A nanobody against a bacterial IS200/IS605 family transposase

We began with a 121-residue nanobody that lay against a largely helical face of its target, a bacterial IS200/IS605 family transposase. All the structures and outcomes here were computed, with each design judged at its predicted interface, and none was measured.

Target: MDEQYIHEEHAVHHMLYHIIFCPKRRRKVLVGKVADRFEQIAREVAREHEWQIVELAVQPDHVHLFIQANPYTLPTDIPRLIKGRSSRFLREEFPFLAKMPSLWTRSTFYSTAGFVSQHTIQKYIERQSRS

Starting nanobody: QVQLVESGGGLVQAGGSLRLSCAASGFTFSDNSMYWYRQAPGKEREWVAAISGSSQFIRYADSVKGRFTISRDNAKNTVYLQMNSLKPEDTAVYYCNVKLLDEYAPTRNYWGQGTQVTVSA

Folding the sequences together gives this model.
């Protein structure tokens, strides 16, 4: 964020995204070895695309991701790739996850704003319980 | 099988306009971002524009902002690039691209065959 934004006219432009997504029906499956493995997968995808994870908080029932990407990366690309790969590998590696109809809900919360209220985030997560 | 077929290229005078189309099949078009790239002779392929599945997010390379417009028609599985105020430096083969998840490797890029755009002075 620091030097690259200071040199914006002469540097590669980066976009910061706040992304939140939940396991299907907001199940509390992102714990222990599952959470550790998910984080490994997310960081691997980010490295492959040269995205910079600013913050990754893996909670039992949701993921909160702050991530910087180049201008051609659209905010929908990031969770699509992370959710897709993690769903495949986690369901193969942890058989109880394969019993779920899908690992993740279809929806994802996105924001390009620098601030998102805790209330807005909470309402999004609560809606995922029905999914 | 993923298939991307570009069309609409041609020869045009500087200042003119062209509209490129890319017909897509073999994947869920409306779920995926679509991209235009171009490659001039002797140069590396460069990104031109991107559009999200619902068209809510659109981005352009600095060199084309204000002149090019990307759009899509999800009912026709087609992405478009409207190119206005064309310059000789826009001369290139233009490629349609989609980036799909590969379970065992980094995300796979799929490309069309390209369509030639030539802008004469």
């Amino acid at each position: 964020m620091d030097e690259q934004y200071i040199h914006e006219e002469h540097a590669v432009h980066h976009m910061l995204y706040h992304i939140i997504f939940c396991p299907k029906r907001r199940r509390k499956v992102l714990v222990g070895k599952v959470a550790d493995r998910f984080e490994q997968i997310a960081r691997e995808v980010a490295r492959e695309h040269e995205w910079q994870i600013v913050e990754l908080a893996v909670q039992p029932d949701h993921v909160h991701l702050f991530i910087q990407a180049n201008p051609y990366t659209l905010p929908t690309d990031i969770p699509r790739l992370i959710k897709g790969r993690s769903s495949r590998f986690l369901r193969e590696e942890f058989p109880f996850l394969a019993k779920m109809p899908s690992l993740w809900t279809r929806s994802t919360f996105y924001s390009t704003a620098g601030f998102v209220s805790q209330h807005t985030i909470q309402k999004y997560i609560e809606r995922q319980s029905r999914s | 099988q993923v298939q991307l077929v570009e069309s609409g290229g041609g020869l045009v005078q500087a200042g003119g306009s062209l509209r490129l189309s890319c017909a897509a099949s073999g994947f869920t078009f409306s779920d995926n971002s679509m991209y235009w790239y171009r490659q001039a002779p002797g140069k590396e392929r460069e990104w031109v524009a991107a559009i999200s599945g619902s068209s809510q997010f659109i981005r352009y390379a600095d060199s084309v902002k204000g002149r090019f417009t990307i759009s899509r028609d999800n009912a026709k599985n087609t992405v478009y690039l409207q190119m206005n105020s064309l310059k000789p430096e826009d001369t290139a083969v233009y490629y349609c691209n989609v980036k799909l998840l590969d379970e065992y490797a980094p995300t796979r890029n799929y490309w069309g065959q390209g369509t030639q755009v030539t802008v004469s002075a």

Numbering runs sequentially along each chain. In CDR1, the binder's N32 hydrogen-bonded to target R80, and its S33 and Y35 to target D77. Framework W47 and CDR2 covered the target from P71 to T76, while CDR3 ran along the helix from R80 to R88. Each step mutated the baseline, meaning the best design so far.

Step 1. We start in CDR3 with E103D, where the glutamate had rested against target R88. Computed binding was about the same. The aspartate also lay against R88, suggesting that this contact tolerated a shorter acid.

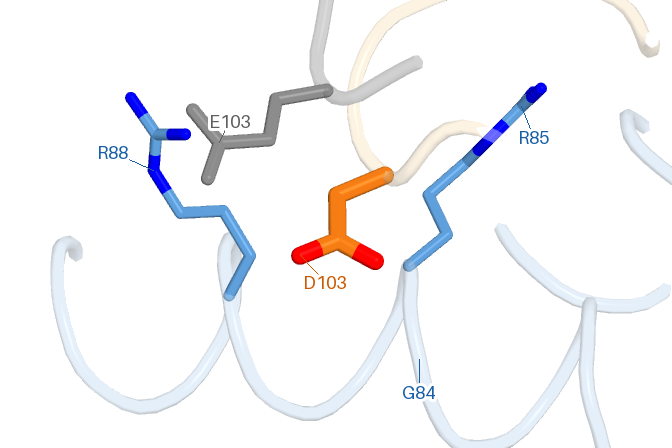
E103D beside target G84, R85 and R88, with the old side chain gray, the new one orange and target residues blue. Throughout, dashed lines are the polar contacts of just the one model drawn; the text goes by what most predictions agree on, which may be fewer bonds.

Step 2. Next came D31N and R59N. D31, in CDR1, had only brushed target R80; R59, in CDR2, had hydrogen-bonded to target Y17 and leaned on L74. Predicted affinity hardly moved. N31 made a backbone hydrogen bond to R80 and N59 bonded to the backbone of target P71, perhaps offsetting the lost arginine contacts.

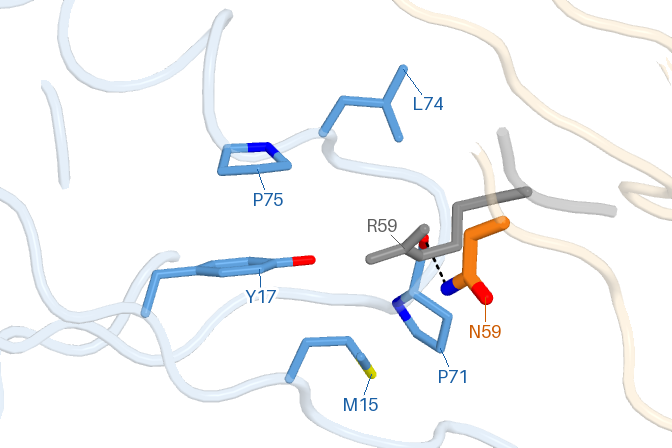
R59N with target M15, Y17, P71, L74 and P75.

Step 3. S52P and R59S both changed CDR2, replacing a serine that grazed target L74 and T76, and that same arginine. The modelled interaction got weaker. No reliable pose emerged, so the contacts cannot tell us which mutation mattered.

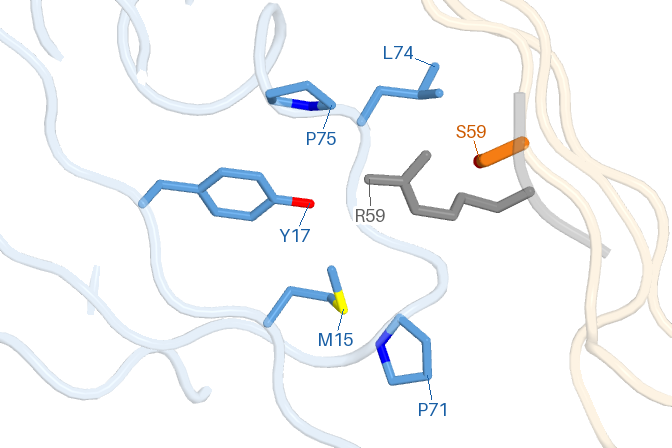
R59S with target M15, Y17, P71, L74 and P75.

Step 4. I58V trimmed a CDR2 residue that scarcely reached target L74. Computed binding stayed level. The valine was just as peripheral, so the missing methyl group probably contributed little.

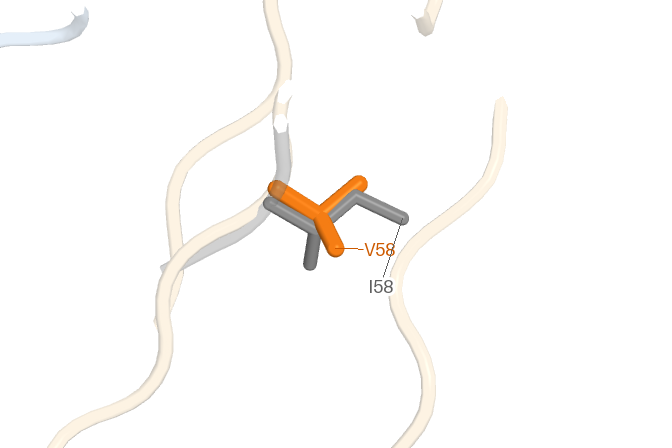
I58V, with no target residue near enough to draw.

Step 5. S52R and E103L altered the serine near target L74 and T76 and the glutamate against target R88. This was a poorer predicted binder, and its placement was uncertain. Crowding at position 52 is plausible, but we cannot separate it from losing the acid.

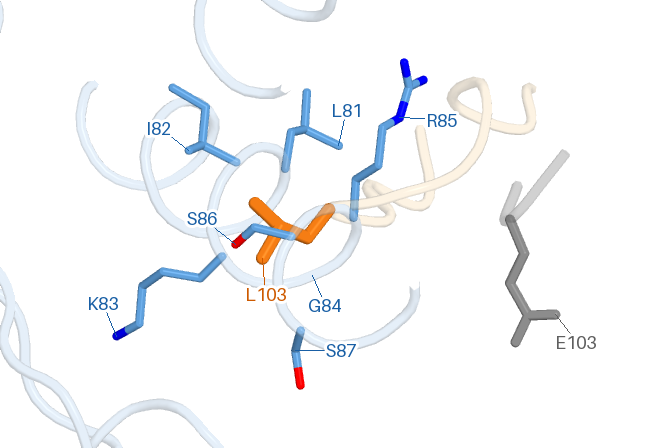
E103L, laid onto the earlier design's pose, with target L81 through S87.

Step 6. Now take I51P and Y104R. I51, in CDR2, had lightly touched target L74, and Y104, in CDR3, had skimmed target R88. Predicted affinity decreased sharply, and the model could not settle on a pose. Proline may have disrupted the binder's strand, or the arginine may have been repelled by target R85 and R88.

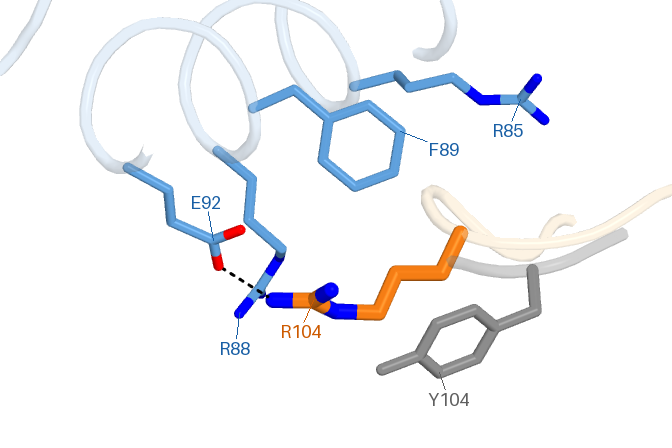
Y104R with target R85, R88, F89 and E92.

Step 7. N32A and F57I replaced the hydrogen-bonding partner of target R80 and a CDR2 ring lying on target P75 and T76. The modelled interaction was about as strong as before, though the pose shifted. A32 made no lasting contact and binder S33 let go of target D77, while I57 covered target L74 through T76. New packing may have made up for lost bonds.

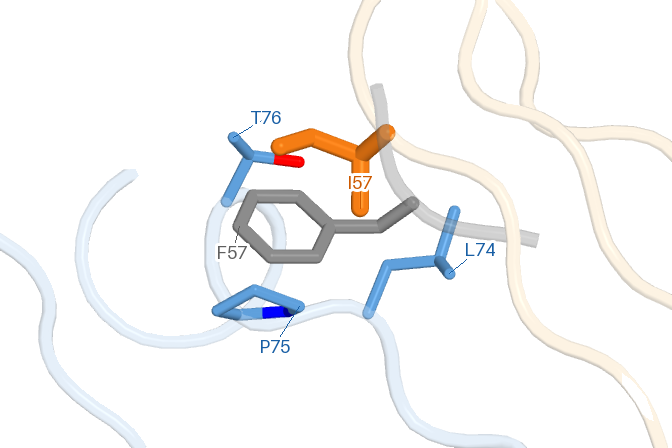
F57I with target L74, P75 and T76.

Step 8. D31S and Y35K changed the aspartate skirting target R80 and the tyrosine bonded to target D77. By the model, binding was about equally likely. S31 made a backbone bond to R80, while K35 formed a salt bridge with D77 and bonded to the backbone of target Y72. Either side chain at position 35 could apparently satisfy D77.

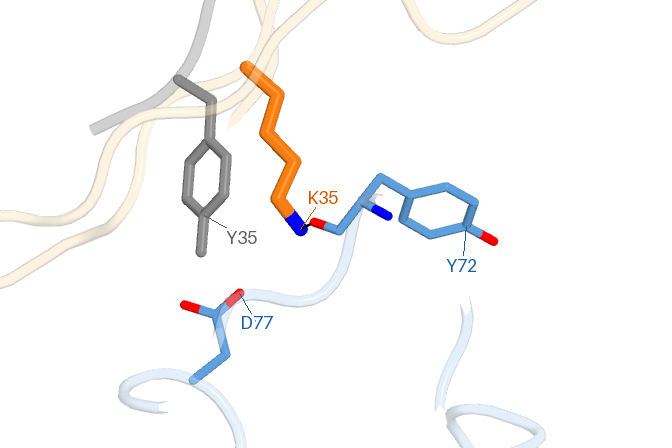
Y35K with target Y72 and D77.

Step 9. P106R replaced a CDR3 proline that made glancing contact with target E48 and R85. Computed binding went up substantially, and this became the baseline. The arginine itself only grazed R85, but binder A105 now packed against target R88, T107 against target H49, and S33 bonded to target T76. Removing the rigid proline may have let the loop settle, and a positive charge near E48 may have helped.

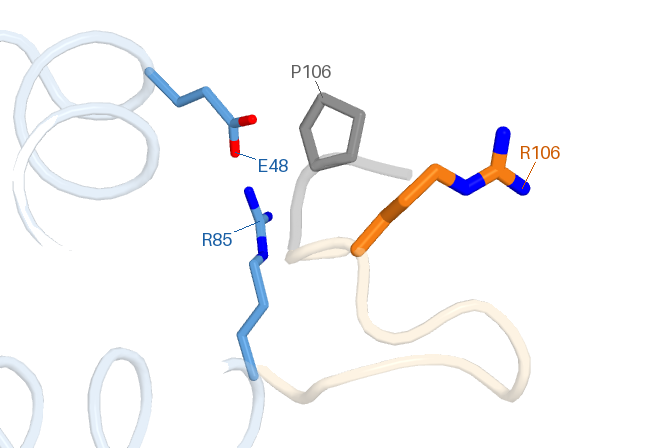
P106R with target E48 and R85.

Step 10. D31Q and R106W replaced residues lightly touching target R80 and R85, respectively. The result was a poorer predicted binder. The tryptophan lay against target E48 and R85, while Q31 stayed marginal. A bulky, neutral ring may suit that charged patch poorly, although the glutamine could share the blame.

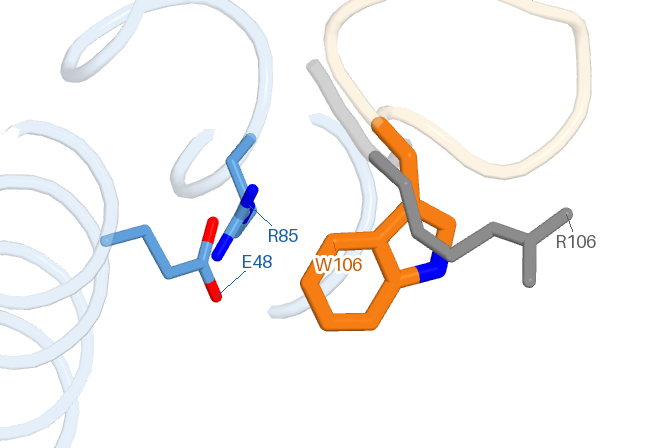
R106W with target E48 and R85.

Step 11. S54G changed a CDR2 serine with no stable target contact, and Y104N a tyrosine at the fringe of target R88 and F89. Predicted affinity increased, and both mutations were carried forward. Neither position gained contacts, but binder R106 now formed a salt bridge with target E48, while sitting near the like-charged R85. A subtle loop adjustment could be responsible, though we cannot credit either mutation alone.

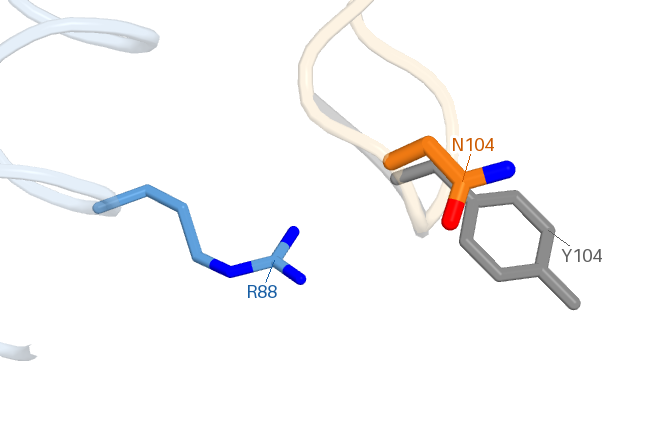
Y104N beside target R88.

Step 12. M34I and R59H came together. M34, in CDR1, had no steady hold on the target, and R59 in this baseline simply rested on target L74. The modelled interaction got stronger, giving us a new baseline. H59 kept the L74 contact and hydrogen-bonded to the backbone of target P71. A compact polar ring may suit that site, though I34, still away from the target, could have helped indirectly.

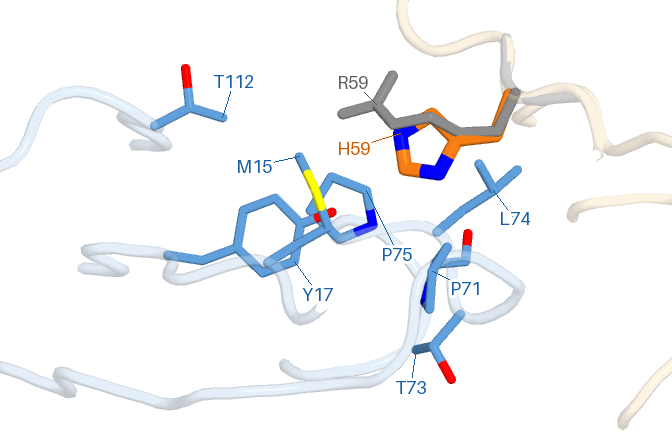
R59H with target M15, Y17, P71, T73, L74, P75 and T112.

Step 13. S52H changed only the serine, which by now sat against target T76. Computed binding went down steeply. Histidine still touched T76, but binder S33 lost its bond to that residue, Y35 its bond to the backbone of target L74, and A105 its contact with target F89. The larger ring probably disturbed the binder's seating.

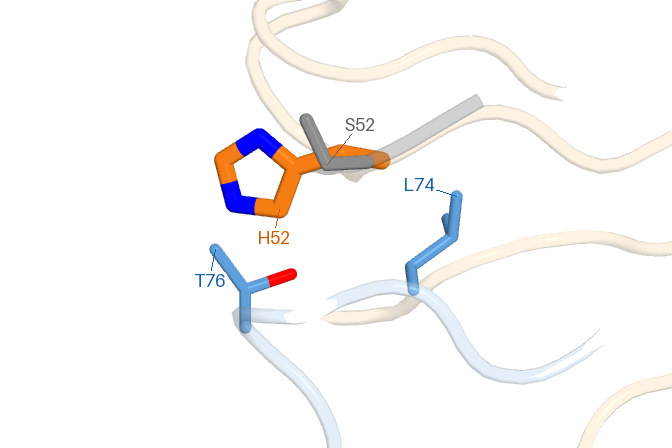
S52H with target L74 and T76.

Step 14. N32D and S52G altered the asparagine bonded to target R80 and the serine against target T76. The model rated this design less likely to bind. D32 formed a salt bridge with R80, but G52 only skimmed target L74 and T76. Lost packing may have outweighed the charge pair, though neither mutation was tested alone.

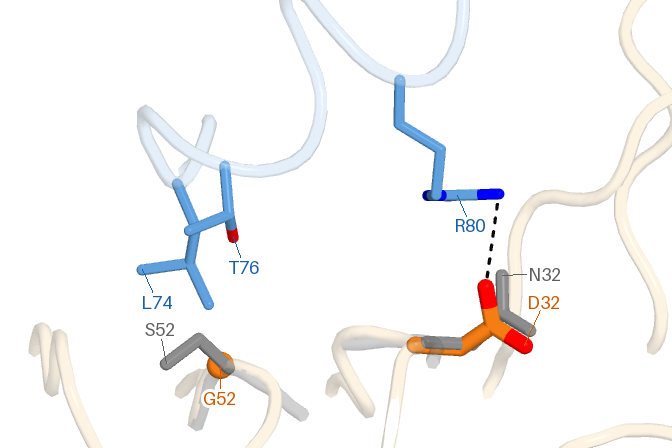
S52G and N32D with target L74, T76 and R80.

Step 15. H59R and R106K replaced the histidine contacting target P71 and L74, and the arginine, which in this baseline only brushed target E48 and R85. Predicted affinity was essentially unchanged, so the baseline stood. R59 bonded to target Y17 and K106 formed a salt bridge with E48, close to R85, while binder W47 lost contact with P71. These exchanges may have roughly cancelled.

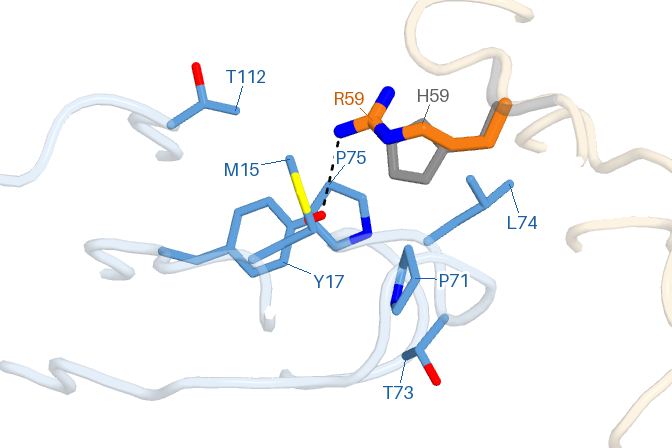
H59R with target M15, Y17, P71, T73, L74, P75 and T112.

The best design, then, came from step 12, and carried M34I, S54G, R59H, Y104N and P106R. It was a far better predicted binder than the start, with a confidently modelled interface.

Final nanobody: QVQLVESGGGLVQAGGSLRLSCAASGFTFSDNSIYWYRQAPGKEREWVAAISGGSQFIHYADSVKGRFTISRDNAKNTVYLQMNSLKPEDTAVYYCNVKLLDENARTRNYWGQGTQVTVSA

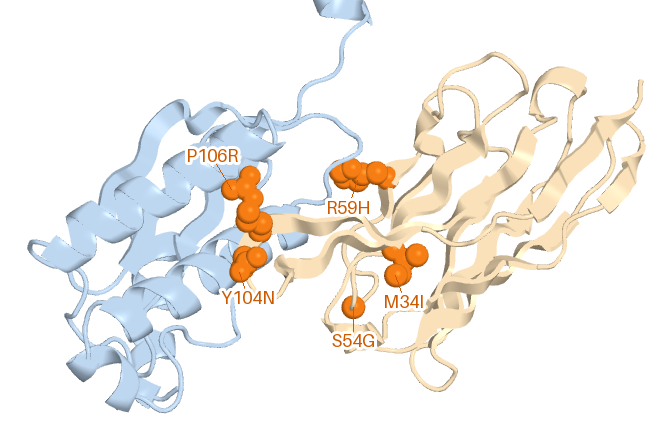
The final complex, with the target pale blue, the binder pale orange and the side chains that differ from the start as orange spheres.

So what does this target want? The predictions favor polar partners for its T76, D77 and R80, supplied by binder N32, S33 and Y35, with binder D31 pairing with the target's own R106. They favor hydrophobic cover over target P71 through P75, from binder W47, A50 and F57, alongside histidine or arginine at position 59. In CDR3, the backbones of K99, E103 and A105 bonded to target R80, R88 and R85, while L101, A105 and T107 packed against target L81, F89 and H49.

At binder position 106, near target E48, the predictions favor a flexible, positive side chain over proline, and probably over tryptophan. At position 52 they favor keeping serine: every variant that replaced it fared worse, though only histidine was tested alone. More tentatively, they argue against combining proline at 51 with arginine at 104, and against assuming that a new salt bridge will raise computed binding.